User: The target is a DsrE family protein from Actinomycetota.

Target sequence: MVVRRIVFVLNRAGTSESTATALELIERLLAGGHRVSVFAHDDAVTLSAGDGESARIVASLLRRGVHGAALDWVVERPAADALGVADRQAPGVIPGDHADLWAFIRHADVVLTPDGGA

Starting binder: QIYLPNLPAVRELLRYLLREFREVGVTGNWTVIIYYHDDHHDDHHDDHHDDHHGRYPFDLLRVLKYFDQ

Advisor: Every structure and effect on binding described here comes from computation, not experiment.

User: The binder's helical Glu20 forms a salt bridge with target Arg28. Does binding get worse or better with E20D?

Advisor: Worse, most likely, and the model cannot place the binder reliably. Aspartate keeps the charge, but its shorter reach and poorer fit in helices may matter. The starting design remains the parent, the best so far.

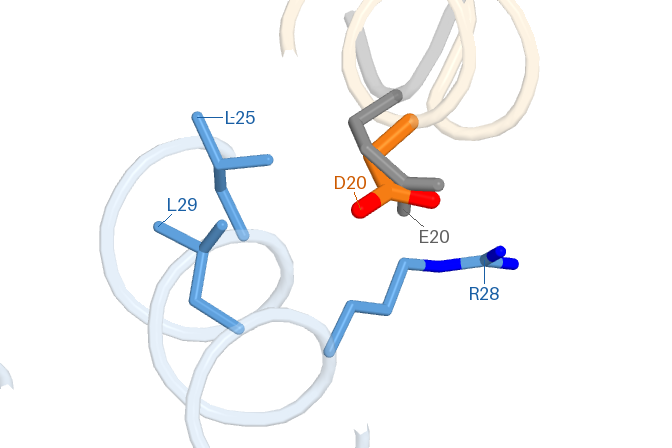
E20D near target Leu25, Arg28 and Leu29, with the old side chain gray, the new one orange and target residues blue. Here and below, any dashes link polar atoms that lie close in one sampled model; the description keeps to bonds found in a majority of the models.

User: In the same helix, Leu13 touches target Arg4 and Val110, and Phe21 touches target Leu25 and Leu112. Does L13I/F21L cost us any binding?

Advisor: Yes, binding is predicted to drop, and the placement becomes uncertain. Both replacements stay hydrophobic, so shape or size may matter, but neither can be blamed individually.

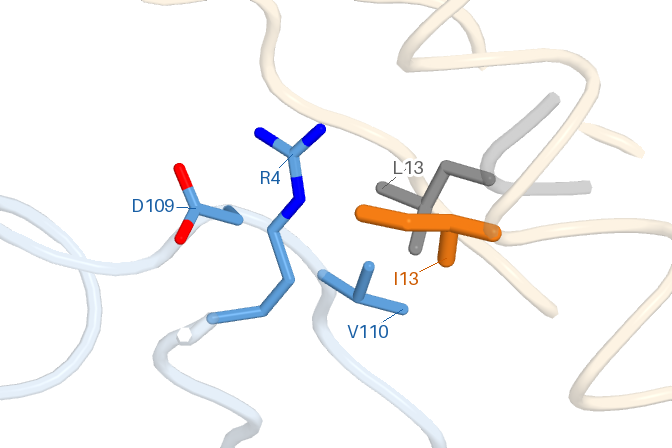
L13I with target Arg4, Asp109 and Val110.

User: Trp30, in the binder's first strand, nestles among target Phe8, Ala22, Leu112, Thr113 and Pro114. Should I expect E20A/W30S to leave binding intact or change it?

Advisor: Expect a change for the worse, with no dependable model of the complex. Serine probably leaves that hydrophobic site unfilled, although alanine also removes the salt bridge.

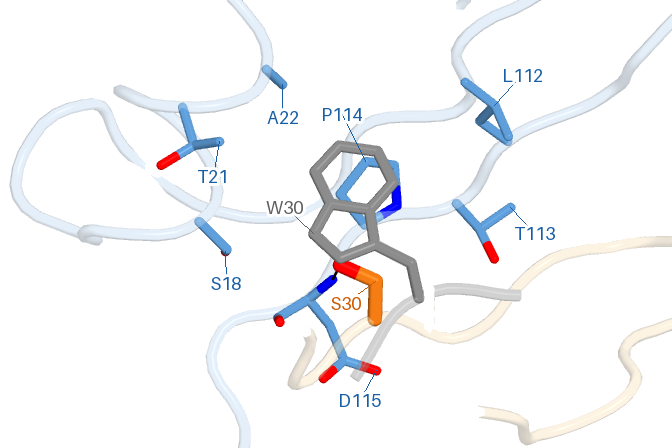
W30S with target Thr21, Ala22, Leu112 and Pro114.

User: The binder's loop residue Val26 grazes target Thr21. Its strand residue Tyr35 touches target Ile105, Asp109 and Val111, pairing backbones with Asp109. How does binding shift, if at all, with V26A/Y35F?

Advisor: It shifts upward in the prediction, making this the new parent. Ala26 still grazes Thr21, which now meets binder Trp30 instead of Val24. Phe35 keeps the backbone bond and trades Ile105 for target Ala108. Losing the hydroxyl may suit this largely nonpolar patch, but either replacement could be responsible.

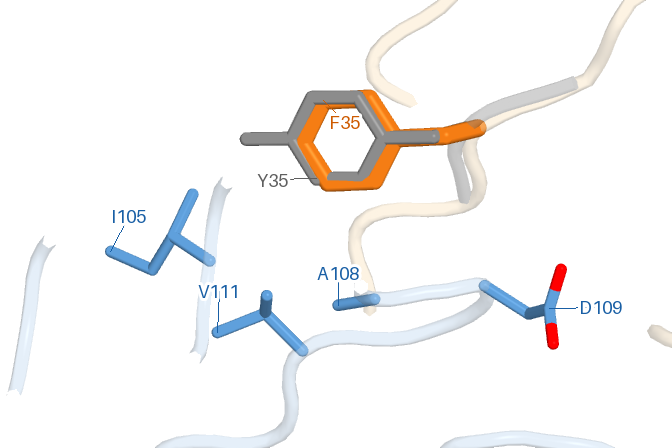
Y35F with target Ile105, Ala108, Asp109 and Val111.

User: Binder Leu13 lies against target Arg4 and Val110. Is the L13A variant stronger or weaker than the parent?

Advisor: Neither; it is predicted to be about on par, so the parent stays. Ala13 loses those contacts, but it and binder Ala9 and Ile34 now touch target Met1, which may compensate.

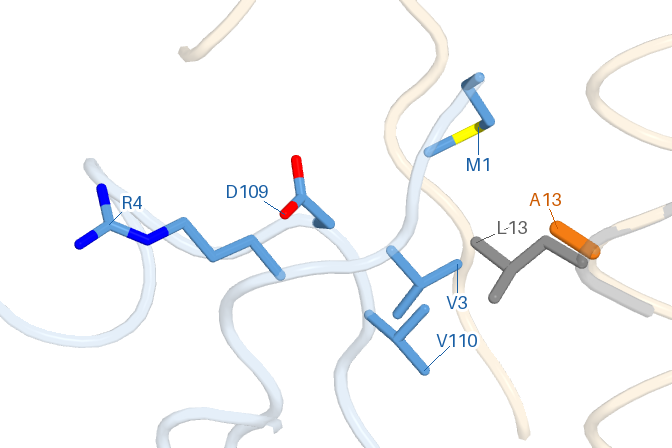
L13A with target Met1, Arg4 and Val110.

User: On the binder's helix, Tyr16 touches target Leu29 and hydrogen-bonds to His34, while Val24 touches target Glu24, Leu25 and Arg28. Say what Y16F/V24S does to the interaction.

Advisor: It loosens the modelled interaction. Phe16 keeps its neighbors and adds target Arg4, but cannot make the hydrogen bond. Ser24 loses Arg28 and offers less nonpolar surface. Either loss could account for the decline.

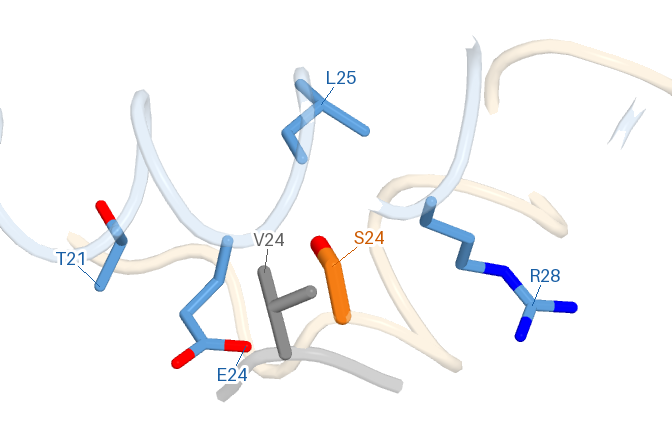
V24S with target Glu24, Leu25 and Arg28.

User: Val32, in the binder's strand, rests on target Leu112. Does binding get worse or better with V32I?

Advisor: Much better, most likely, and this becomes the parent. Ile32 touches the same Leu112. It keeps the branched shape that suits a strand, and its extra carbon probably fills the space more snugly.

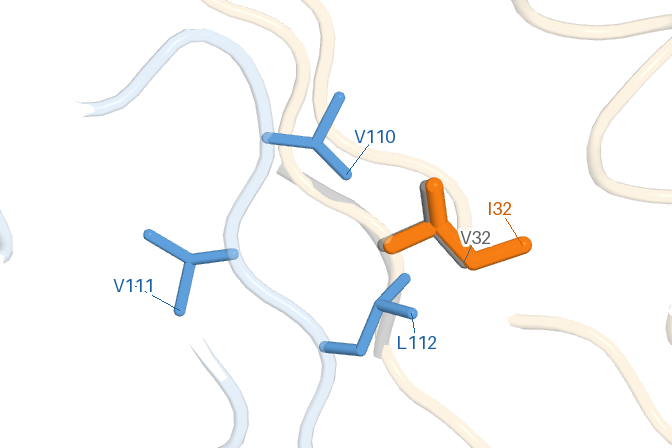
V32I with target Val110, Val111 and Leu112.

User: Gly28, in the binder's loop, only brushes target Ala118. Does G28Q cost us anything?

Advisor: Yes, the prediction is a loss of binding. Gln28 reaches target Ser18, binder Thr31 gains a hydrogen bond to target Asp115, and binder Phe35 meets target Ile105. These added contacts do not explain the decline.

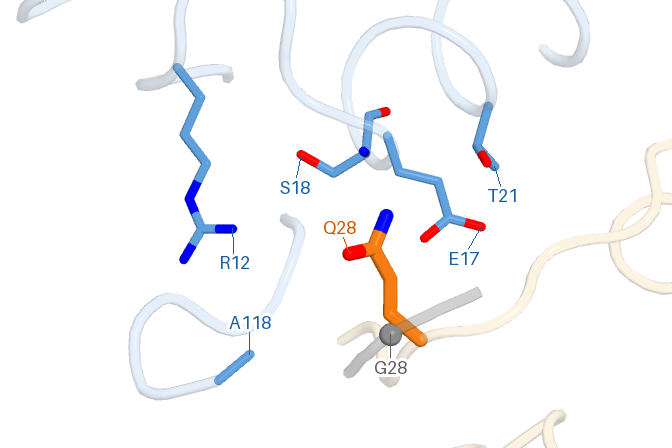
G28Q with target Glu17, Ser18 and Ala118.

User: Binder Phe21 sits against target Leu25 and Leu112. Should I expect F21E to leave binding intact or change it?

Advisor: Expect a large change for the worse, with no reliable docking arrangement. Replacing an aromatic ring with a charge between leucines probably sacrifices hydrophobic packing and strips water from the carboxylate without compensation.

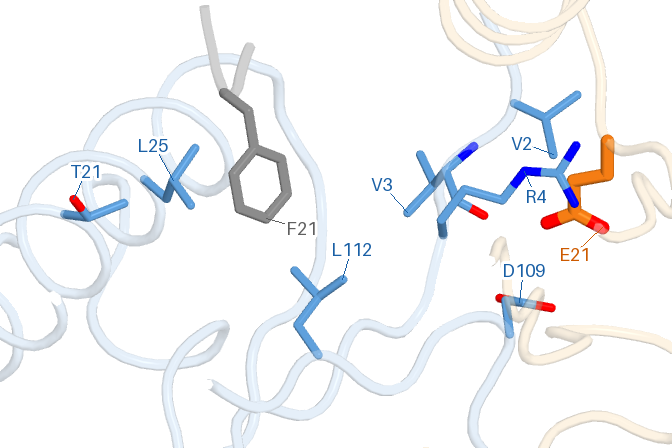
F21E laid onto the parent's pose, with target Thr21, Leu25 and Leu112.

User: Binder Glu20 pairs with target Arg28, and binder Val24 touches target Glu24, Leu25 and Arg28. How does binding shift with E20D/V24Q?

Advisor: Sharply downward, by prediction, and the binder's position is unresolved. E20D was already unfavorable in the starting design. A longer, polar Gln24 may also fit poorly against Leu25, but its share is unknown.

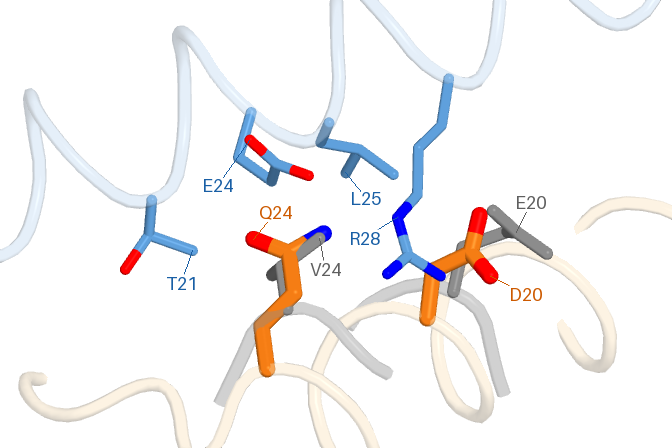
E20D/V24Q with target Glu24, Leu25 and Arg28.

User: In the binder's strand, Ile34 skims target Asp109 and Val110. Phe35 touches target Ala108 and Val111 and pairs backbones with Asp109. Is I34L/F35W stronger or weaker than the parent?

Advisor: Far weaker, according to the model. Leu34 settles against Val110, while Trp35 keeps the backbone bond and Val111 but swaps Ala108 for target Ile105. The contacts hardly explain so large a drop. Tryptophan may be too bulky, or leucine less suited to the strand.

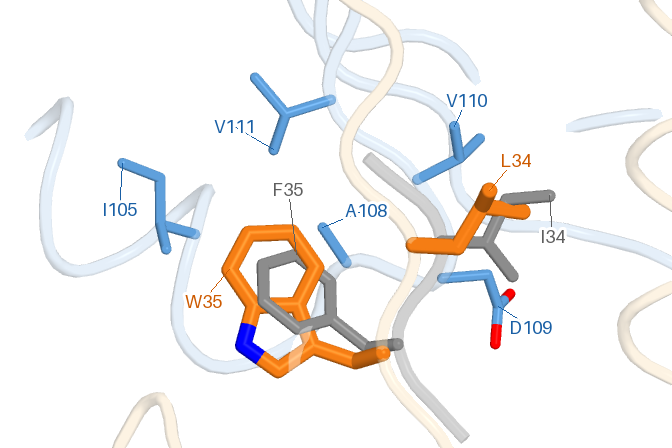
I34L/F35W with target Ile105, Ala108, Val110 and Val111.

User: Say what E20L does to the interaction, given binder Glu20's salt bridge to target Arg28.

Advisor: Nothing notable; the predicted interaction holds, and the parent stays. Leu20 leans on target Leu29, and binder Glu23 takes over the salt bridge. Position 20 apparently needs no charge. Glutamate and leucine both reach farther and favor helices more than aspartate, which may be what counts.

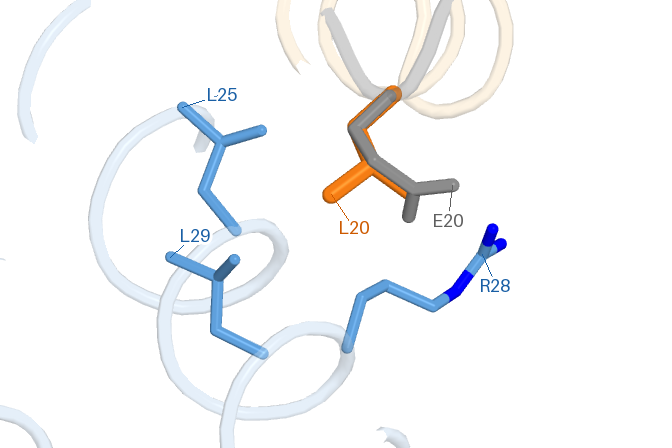
E20L with target Leu25, Arg28 and Leu29.

User: Ala9, in the binder's helix, has no consistent contact with the target. Does binding get worse or better with A9I?

Advisor: Most likely neither, so the parent is kept. Ile9 just reaches target Arg4, and binder Phe35 picks up target Ile105. Position 9 seems too peripheral for added bulk to help.

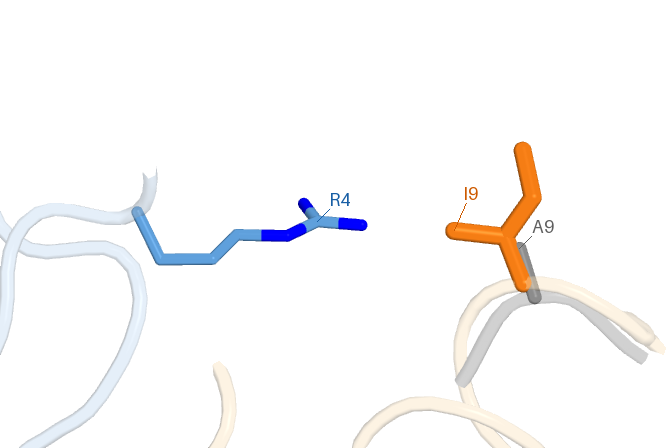
A9I with target Arg4.

User: Binder Tyr16 contacts target Leu29 and His34, and binder Phe21 contacts target Leu25 and Leu112. Does Y16K/F21P cost us binding?

Advisor: Yes, a great deal is predicted to be lost, and no trustworthy placement emerges. Both aromatic rings disappear, and proline probably disrupts the helix, though the effects cannot be separated.

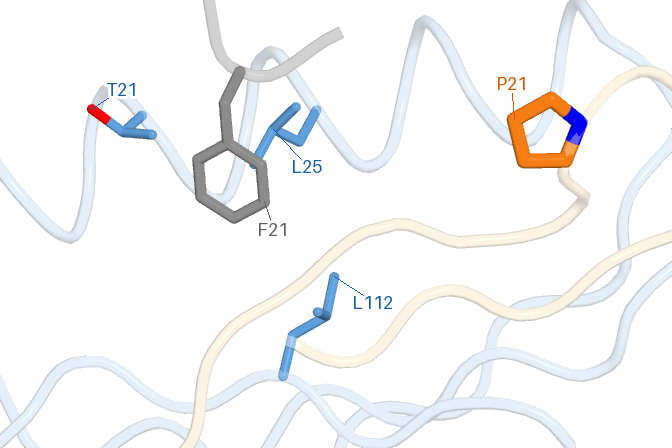
F21P laid onto the parent's pose, with target Thr21, Leu25 and Leu112.

User: Binder Gly28 brushes target Ala118, while Pro57, in the binder's second strand, has no lasting target contact. Should I expect G28Q/P57V to leave binding intact or change it?

Advisor: Expect a change for the better; this is the new parent. Gln28 lies against target Glu17 and hydrogen-bonds to the backbone of Ser18. Binder Phe21, Ile33 and His52 gain contacts with target Thr21, Val111 and Arg106, respectively, while binder Val24 loses target Arg28.

G28Q alone was unfavorable in the same parent, so P57V makes the difference in this pairing. Val57 has no steady target contact either, so it may act by steadying the binder's strand, which valine suits better than proline.

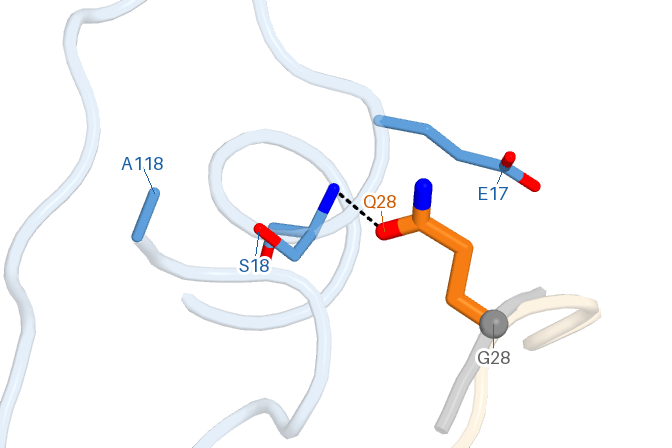
G28Q with target Glu17, Ser18 and Ala118.

User: Neither Ala9 nor the strand residue Tyr36 of the binder consistently touches the target. How does binding shift with A9I/Y36L?

Advisor: It doesn't shift appreciably in the prediction, so the parent stays. Ile9 again grazes target Arg4 and Leu36 makes no lasting contact, suggesting that both lie outside the core interface.

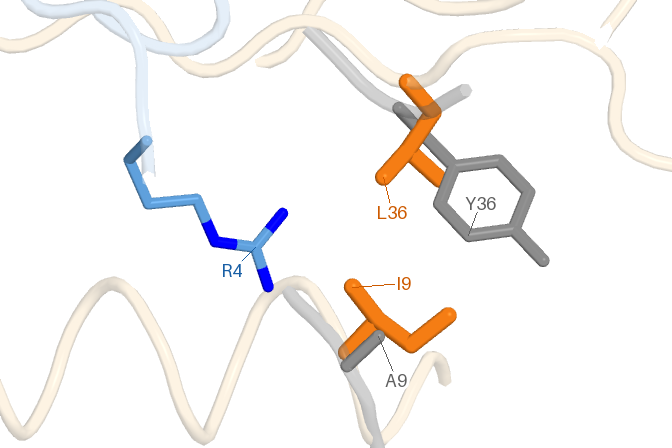
A9I/Y36L with target Arg4.

User: Which design is best overall?

Advisor: The one carrying V26A/G28Q/V32I/Y35F/P57V. It is predicted to bind far better than the start, with a confidently modelled interface.

Final binder: QIYLPNLPAVRELLRYLLREFREVGATQNWTIIIFYHDDHHDDHHDDHHDDHHGRYVFDLLRVLKYFDQ

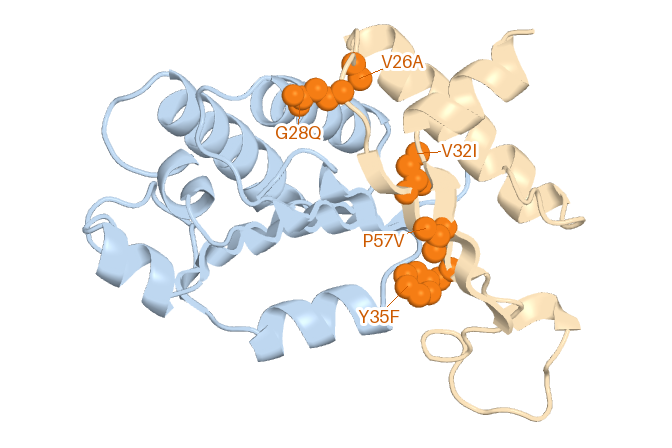
The final complex, with the target pale blue, the binder pale orange and side chains that differ from the start as orange spheres.

User: What does this target want from a binder?

Advisor: The predictions favor a binder strand that pairs backbones with target Asp109, Val111 and Thr113, beside a helix covering target Leu25 and Leu29. Binder Phe21, Trp30 and Ile32 form a hydrophobic cluster around target Leu112, and isoleucine rather than valine at 32 gives the clearest gain.

On the binder, they also favor keeping Tyr16, a small nonpolar Val24, and Ile34 with Phe35, although this evidence comes from paired replacements. Position 20 accepts glutamate or leucine, with an acidic side chain at 20 or 23 meeting target Arg28. Gln28 is favored only alongside Val57, while positions 9, 13 and 36 show some tolerance.

They argue against aspartate at 20 and an acidic residue at 21 and, less directly, against proline in the helix, polar residues at 24, a small side chain at 30 and extra bulk at 35.